# Fitting a nanobody to an ArsR-type protein

The surface our nanobody covers belongs to a bacterial HTH ArsR-type domain-containing protein. It runs from a helical patch, across a proline-containing loop, to a pair of strands bearing arginines and aromatic rings.

Target sequence: MRRIVLEERARILRALGTGSRMQILEILKAGPLEVGALAQQIDISQSAVSQHLKVLKELNLVSDRRRSYFIYYSLNPQEFARLEEMMMAVCRISSERSLRRVRRERLSALRDQLKAELERVQQALSMLKEEEEA

Starting nanobody: QVQLVESGGGLVQPGGSLRLSCAASGSGYRPNRMGWYRQAPGEQRESVASMNIVGITAYADSVKGRFTISRDNAKNTVALQMNSLKPEDTAVYYCHALLTVGGDIYDYWGQGTQVTVSS

This is the structural model for those sequences.
Amino acid sequence: MRRIVLEERARILRALGTGSRMQILEILKAGPLEVGALAQQIDISQSAVSQHLKVLKELNLVSDRRRSYFIYYSLNPQEFARLEEMMMAVCRISSERSLRRVRRERLSALRDQLKAELERVQQALSMLKEEEEA
Amino acid sequence: QVQLVESGGGLVQPGGSLRLSCAASGSGYRPNRMGWYRQAPGEQRESVASMNIVGITAYADSVKGRFTISRDNAKNTVALQMNSLKPEDTAVYYCHALLTVGGDIYDYWGQGTQVTVSS
């Protein structure tokens, strides 16, 4: 059980550890594309793009749809969500309480920054109102 | 059902300009991408330029700096401004629209317009 999960994680990470495959995934975030259009956006051959897509499809990270002139490839949203959860599990080194504390600290800092900006805007509006009344 | 109506092709001298236009009609959905493909005799149809719904463009290396794609999302219209035309740009140019509905993909093609660059 645990070995099978670790082997699956390793296989996915090896597939993502290629710059060209990462570029393909980034391009496909903007919607489906065929191999020729993908190759035009990255500096590799059309046959190399096809080989990368085969690997990504075997891992269910992309799917294909055949149409009259082209095969279009797109991201699988459910598998991308599973990938996100897998990466969070790989990176988890703290207790849930520790993570809530870090999140609270970050949100408090953002709140203080936004309060400061709001106060600056309110002061500017007050000065404009005084000028109109003058 | 999407229908694509193209215009603007023709014959032009090297160094000249043309503007292709394509309007998509007949669907309640906006295409995810619209753009242009071209096909010269004996060659495969290739992507020339495209734009997605948020305005991100992609161009074939052979046309970068010479061709400019623009899109009116309200009218589902795409145009291709073609400057500094070369004999190598001679091809049939096809308007293309890519629509995603319910997780499925639909591609639509115009009938094509001939662009000829010759002295």

Numbering is sequential along each chain, with no antibody scheme applied. At the start, the binder's CDR3 loop lies against target Pro32, Arg65, Arg67 and Tyr72. CDR1 meets target Leu33, CDR2 meets Gln41, and the framework covers Glu34, Ala37, Gln40, Tyr69 and Phe70.

All structures and outcomes here are computed, and none has been measured. Each mutant is built on the best binder so far, the baseline, and compared with it.

## 1. Asp107 to Glu

Problem: How does the Asp107 to Glu mutant stack up against the baseline?

Solution: Behind it in predicted binding. Either acid at this CDR3 position hydrogen-bonds to target Tyr72 and rests against it. Glutamate, however, loses contact with target Arg67, and binder Ile105 comes away from Tyr72. The charge is unchanged, so the extra length probably disturbs the fit.

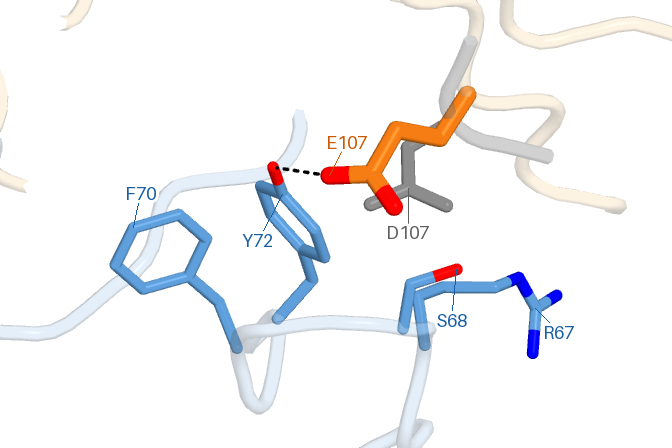
Asp107 to Glu, with the old side chain gray, the new one orange, and target Arg67, Ser68, Phe70 and Tyr72 blue. Only one of the repeated predictions is pictured each time, with dashes for its possible hydrogen bonds; the text counts only contacts that most of the models share.

## 2. Asp104 to Ser

Problem: Tighter or looser binding after Asp104 to Ser?

Solution: Much looser, by prediction. Asp104 in CDR3 forms a salt bridge with target Arg65, which neutral serine cannot replace. The mutant has no reliable modelled placement, suggesting that the charge pair helps seat this baseline.

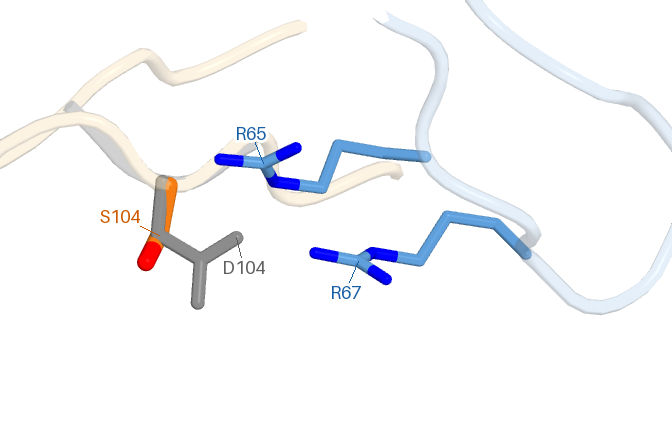
Asp104 to Ser, overlaid on the baseline pose beside target Arg65 and Arg67.

## 3. Asn52 to Trp and His96 to Tyr

Problem: Do Asn52 to Trp and His96 to Tyr reduce affinity?

Solution: Yes, predicted affinity falls sharply. Asn52 in CDR2 only grazes target Ala30, while His96 in CDR3 lies against target Tyr72 and hydrogen-bonds to it. The larger replacements may crowd the interface, but no dependable complex emerges, and we cannot separate their effects.

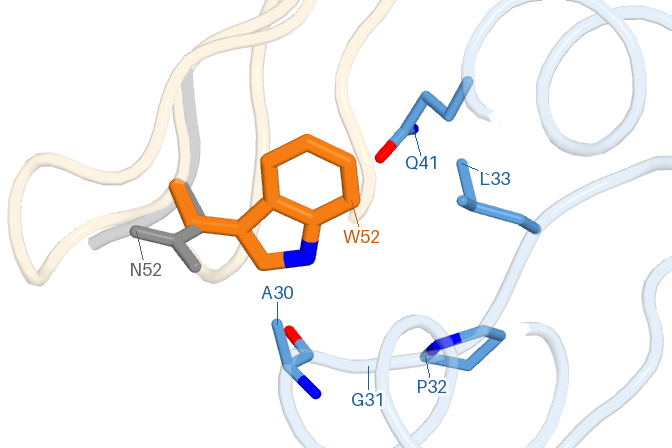
Asn52 to Trp, overlaid on the baseline pose near target Ala30, Gly31, Pro32, Leu33 and Gln41.

## 4. Asp104 to Ile and Tyr106 to Val

Problem: Where do Asp104 to Ile and Tyr106 to Val leave us against the baseline?

Solution: Far behind in computed binding, with the binder's position uncertain. Isoleucine cannot form the salt bridge to target Arg65, and binder Tyr106 had only brushed target Arg67. Given the serine result, losing the acid may be explanation enough, though valine could contribute.

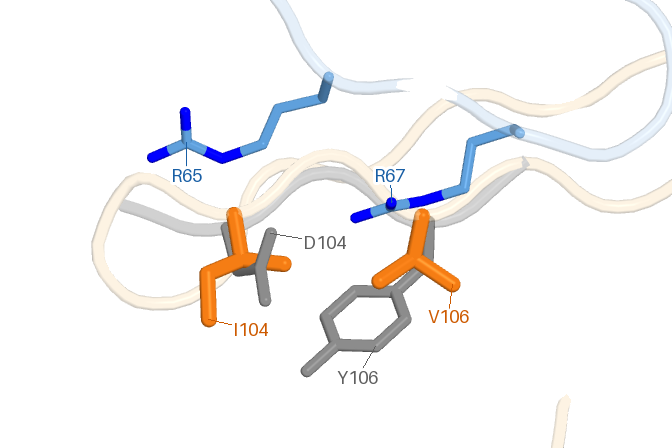
Asp104 to Ile and Tyr106 to Val, overlaid on the baseline pose beside target Arg65 and Arg67.

## 5. His96 to Ile and Ile105 to Glu

Problem: Is binding tighter or looser with His96 to Ile and Ile105 to Glu?

Solution: It is predicted to be far looser, and no trustworthy arrangement appears. Isoleucine cannot supply histidine's hydrogen bond to target Tyr72. Glutamate puts a charge where binder Ile105 nestles among target Pro32, Arg65 and Tyr72, and burying a charge is costly. Either change could be responsible.

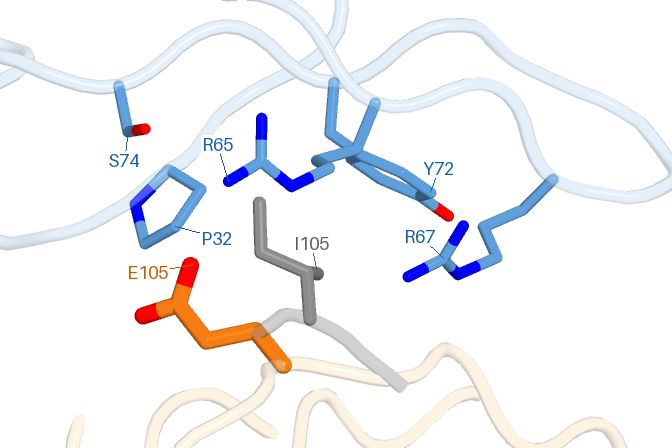
Ile105 to Glu, overlaid on the baseline pose among target Pro32, Arg65, Arg67, Tyr72 and Ser74.

## 6. Arg33 to Trp and Thr57 to Ala

Problem: Do Arg33 to Trp and Thr57 to Ala lower affinity?

Solution: No, predicted affinity rises, and both enter the baseline. Arg33 in CDR1 touches only target Leu33. Tryptophan also reaches Ile27, Ala30, Gly31 and Gln41, and hydrogen-bonds to the target backbone at Gly31 and Pro32. A broad ring with an NH donor plausibly suits this mix of nonpolar surface and exposed backbone.

Ala57 skims target Gln41, where threonine had no lasting contact. Binder Asn32 gains a hydrogen bond to the backbone of target Ala30, while binder Ser47 and Ala58 make new contacts with target Gln40. The gain belongs to the pair, since neither substitution is tested alone.

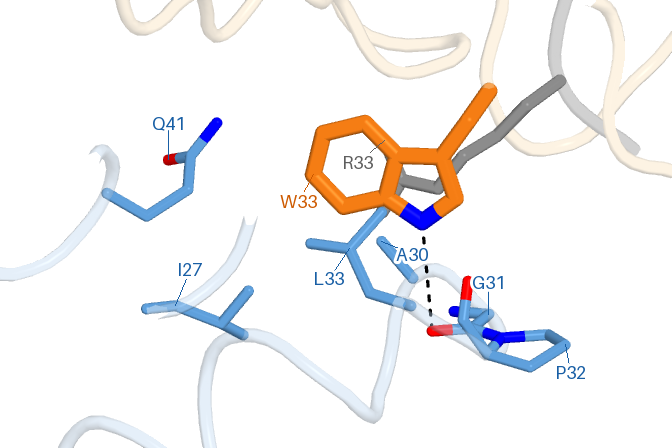
Arg33 to Trp, with target Ile27, Ala30, Gly31, Pro32, Leu33 and Gln41.

## 7. Ile53 to Arg

Problem: How does Ile53 to Arg compare with the baseline?

Solution: It is ahead in predicted binding, so Arg53 is carried forward. Neither side chain at this CDR2 position touches the target consistently, and the contacts do not explain the gain.

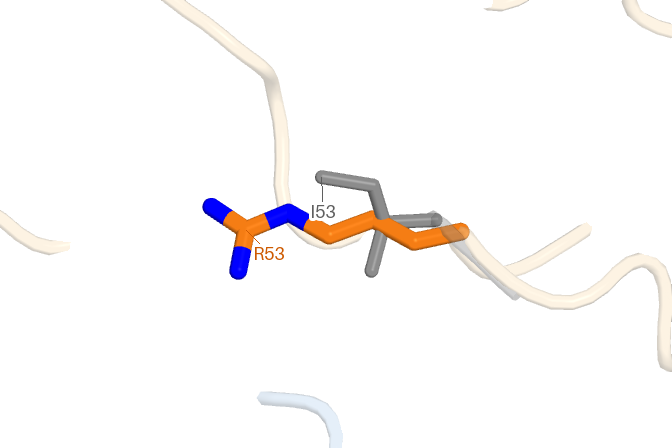
Ile53 to Arg, with no target residue close enough to draw.

## 8. Tyr29 to Phe and Gly103 to Ser

Problem: Tighter or looser after Tyr29 to Phe and Gly103 to Ser?

Solution: Neither, really, in the prediction, so the baseline stands. Neither ring at position 29 engages the target steadily. Ser103 adds a backbone hydrogen bond with target Arg65 that glycine lacks, yet a new bond need not bring a net gain.

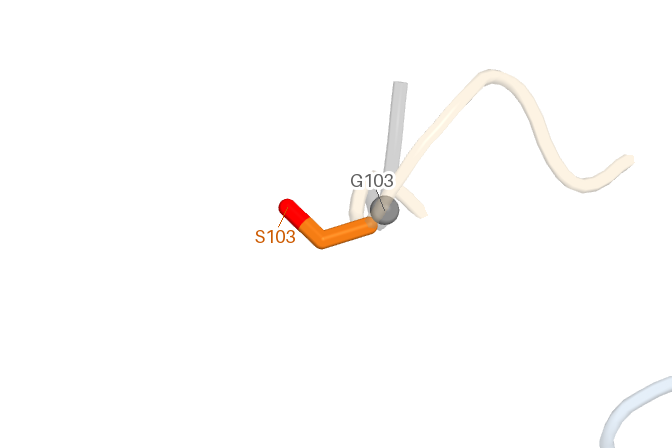
Gly103 to Ser, with no target residue near enough to show.

## 9. Arg30 to Ile and Gly103 to Ser

Problem: Do Arg30 to Ile and Gly103 to Ser reduce affinity?

Solution: No, computed affinity increases, and we keep both. Ser103 again makes its backbone bond with target Arg65. Binder Leu98 shifts from target Leu33 to Pro32, where binder Thr100 joins it. Position 30 has no stable target contact before or after, so the contrast with the previous mutant suggests an indirect effect from CDR1.

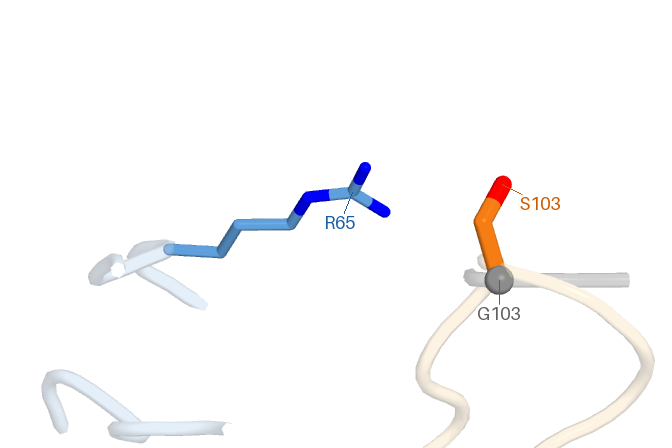
Gly103 to Ser, beside target Arg65.

## 10. Tyr59 to Phe and His96 to Gln

Problem: How do Tyr59 to Phe and His96 to Gln stack up against the baseline?

Solution: Roughly level in modelled binding, and neither is kept. Either ring at 59 just grazes target Gln40. Gln96 preserves the hydrogen bond to target Tyr72 without histidine's packing, while binder Leu98 and Thr100 leave target Pro32. A modestly sized hydrogen-bonding partner may be enough at 96.

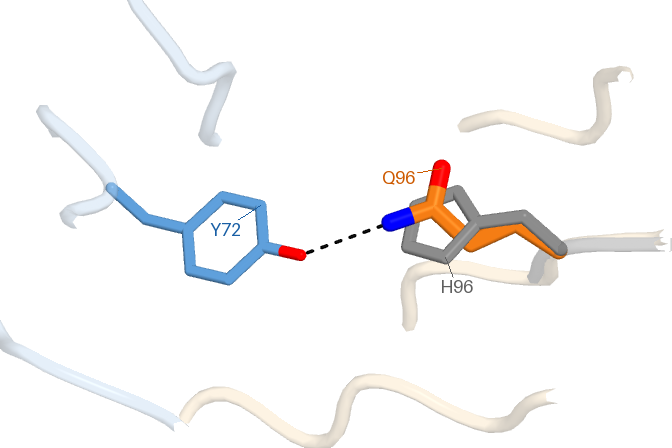
His96 to Gln, beside target Tyr72.

## 11. Ser103 to Ala and Ile105 to Val

Problem: Do Ser103 to Ala and Ile105 to Val tighten or loosen binding?

Solution: They are predicted to loosen it. Ala103 retains the backbone bond with target Arg65, and Val105 keeps isoleucine's contacts while adding target Tyr72. Binder Leu98 and Thr100 leave target Pro32, with Leu98 returning to target Leu33. The previous mutant tolerates losing that Pro32 packing, so the contacts offer no clear explanation.

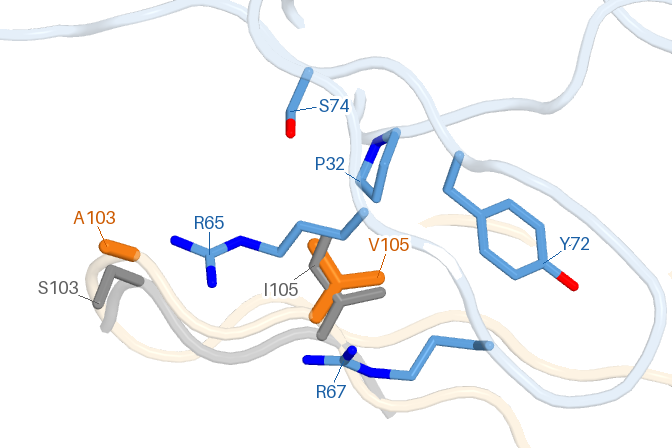
Ile105 to Val and Ser103 to Ala, with target Pro32, Arg65, Arg67, Tyr72 and Ser74.

## 12. Leu98 to Ala and Ile105 to Thr

Problem: Do Leu98 to Ala and Ile105 to Thr lower affinity?

Solution: Yes, expected affinity drops steeply, and the binder cannot be placed reliably. Between them, the original side chains cover target Pro32, Arg65 and Tyr72. Shrinking both, and making one polar, probably removes too much hydrophobic surface.

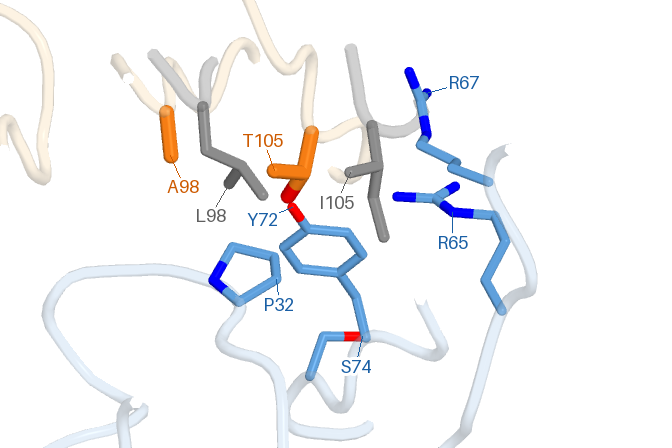
Ile105 to Thr and Leu98 to Ala, with target Pro32, Arg65, Arg67, Tyr72 and Ser74.

## 13. Asn32 to Thr and Asp107 to Pro

Problem: Where does the mutant with Asn32 to Thr and Asp107 to Pro stand?

Solution: Far behind the baseline in predicted binding. Thr32 loses asparagine's hydrogen bond to the backbone of target Ala30 and its contact with Gly31. Pro107 touches target Arg67 and Tyr72 but gives up aspartate's bonds to Ser68 and Tyr72. Binder Trp33 also loses its bond to target Pro32, and binder His96 its packing against Tyr72. Proline may distort CDR3, although the CDR1 change could matter as much.

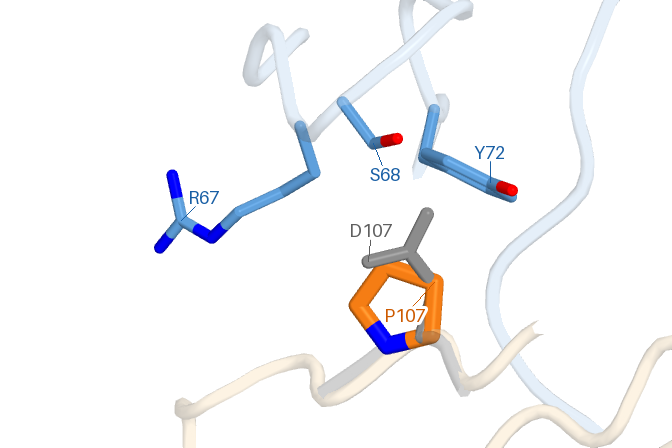
Asp107 to Pro, with target Arg67, Ser68 and Tyr72.

## 14. Leu98 to Pro and Asp107 to Glu

Problem: Tighter or looser after Leu98 to Pro and Asp107 to Glu?

Solution: Much looser, as computed, with no credible bound arrangement. Leu98 normally lies against target Pro32 and Tyr72, and proline may both remove that packing and bend the backbone. Glutamate, already unfavorable alone, may also upset the bonds to target Ser68 and Tyr72.

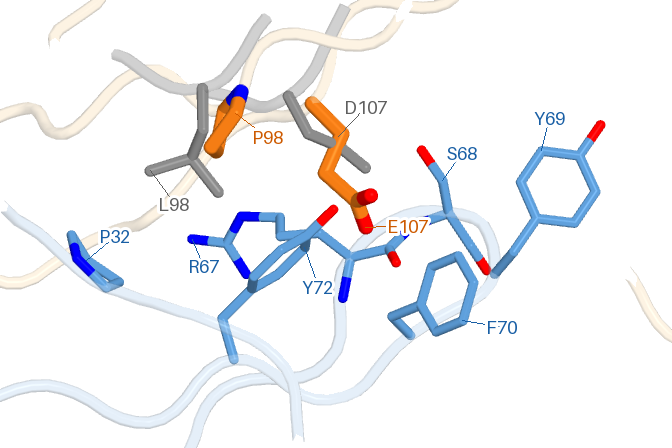
Asp107 to Glu and Leu98 to Pro, overlaid on the baseline pose near target Pro32, Arg67, Ser68 and Tyr72.

## 15. Ala58 to Asn

Problem: Does Ala58 to Asn reduce affinity?

Solution: Yes, predicted affinity falls a long way. Ala58 in CDR2 fits against target Gln40 and Gln41, whereas asparagine keeps only Gln41. Binder Trp33 also loses target Ile27 and its bonds to the Gly31 and Pro32 backbone. The larger, polar side chain seems to unsettle the neighboring interface.

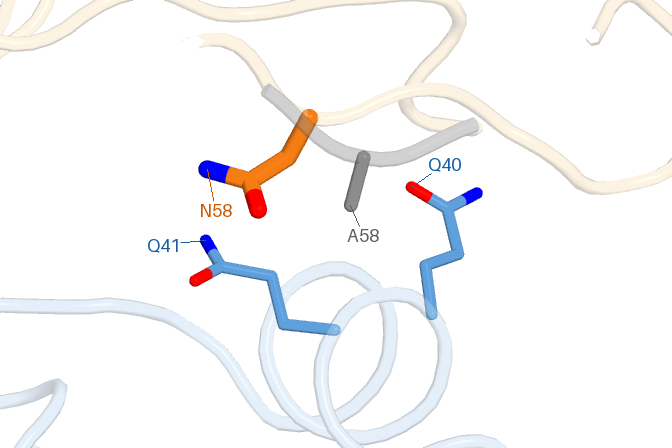
Ala58 to Asn, beside target Gln40 and Gln41.

## 16. Asp107 to Ile

Problem: How does Asp107 to Ile fare against the baseline?

Solution: About level in predicted binding, so aspartate stays. Isoleucine forfeits the hydrogen bonds to target Ser68 and Tyr72 but lies against Arg67 and Tyr72. Binder Trp109 picks up a bond to Ser68, while binder Asn32 loses touch with target Gly31. These exchanges apparently balance, so charge seems dispensable here.

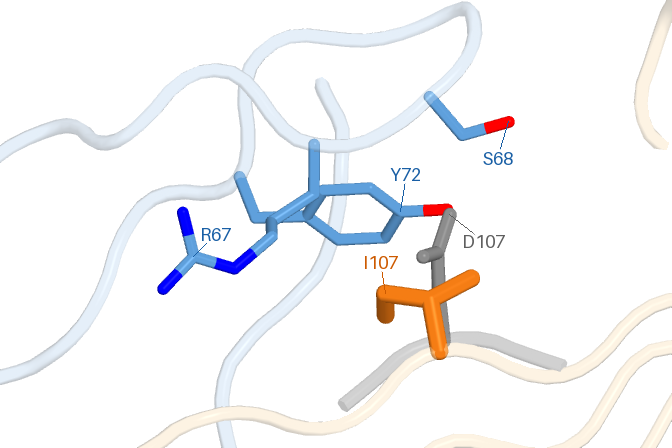
Asp107 to Ile, with target Arg67, Ser68 and Tyr72.

## 17. Leu98 to Val

Problem: Is binding tighter or looser with Leu98 to Val?

Solution: Neither, by prediction, and leucine remains. The shorter valine reaches target Tyr72 but not Pro32, which also loses its contact with binder Thr100 and its bond to binder Trp33. Hydrophobic contact with Tyr72 may be this position's main job.

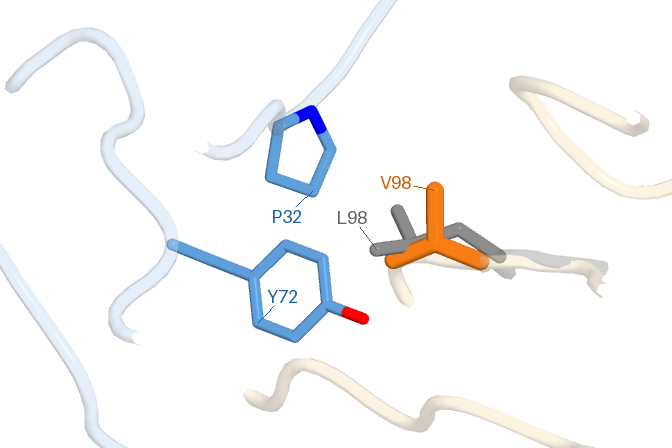
Leu98 to Val, with target Pro32 and Tyr72.

## 18. Trp33 to Phe and Asn52 to Ala

Problem: Do Trp33 to Phe and Asn52 to Ala lower affinity?

Solution: Yes, modelled affinity decreases greatly. Phenylalanine still touches target Ala30, Gly31 and Leu33, but misses Ile27 and Gln41 and has no ring NH to offer the backbone. Ala52 scarcely reaches target Ala30, where asparagine rested. Binder Ser50, Ala58 and Lys64 lose contacts with target Gln41, Gln40 and Asp43, respectively. The smaller ring is a plausible cause, though its effect is not isolated.

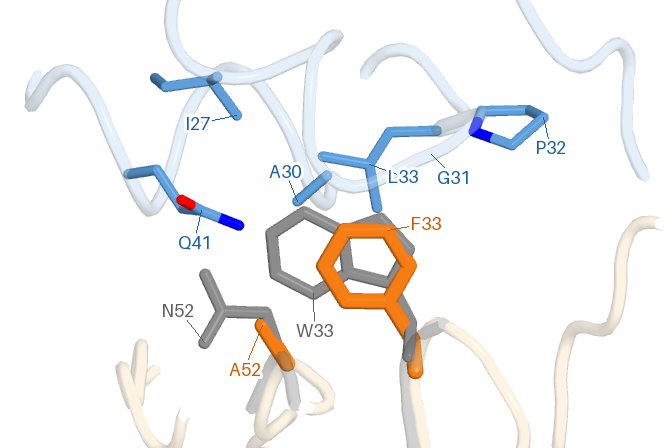
Trp33 to Phe and Asn52 to Ala, with target Ile27, Ala30, Gly31, Pro32, Leu33 and Gln41.

## What this target wants

The best design is mutant 9, carrying Arg30 to Ile, Arg33 to Trp, Ile53 to Arg, Thr57 to Ala and Gly103 to Ser. Its predicted binding is far better than the starting nanobody's, and its interface is modelled with confidence.

Final nanobody: QVQLVESGGGLVQPGGSLRLSCAASGSGYIPNWMGWYRQAPGEQRESVASMNRVGIAAYADSVKGRFTISRDNAKNTVALQMNSLKPEDTAVYYCHALLTVGSDIYDYWGQGTQVTVSS

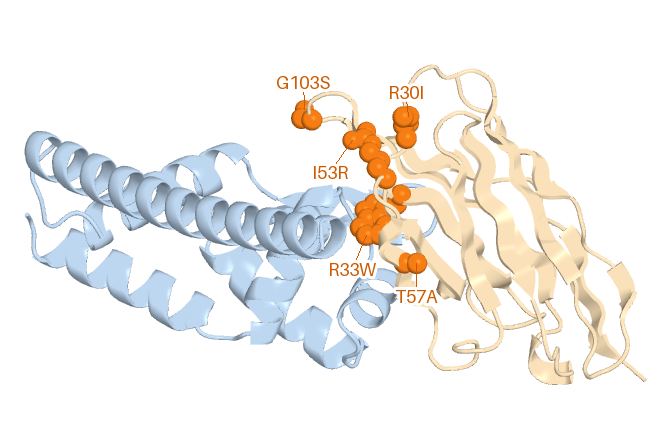
The final complex, with the target pale blue, the binder pale orange, and side chains that differ from the start as orange spheres.

Around target Ile27 to Leu33, the predictions favor a broad aromatic with a hydrogen-bond donor, binder Trp33, accompanied by Asn32 and Asn52. Against target Gln40 and Gln41 they favor the small Ala58. Framework Tyr37, Arg45 and Trp109 cover target Tyr69 and Phe70, although no mutant tests them.

Around target Tyr72 and Pro32, the predictions favor a compact hydrogen-bonding residue at binder position 96, leucine or valine at 98, isoleucine at 105, and aspartate or isoleucine at 107. They also support keeping Asp104, though its early salt bridge is absent from the final contacts, and Arg53, which has no steady target contact.

They argue against lengthening Asp107 to glutamate, removing the acid at 104, or enlarging Ala58 to asparagine. Less certainly, because these substitutions come in pairs, they disfavor proline at 98 or 107, a polar side chain at 105, and a smaller ring at 33.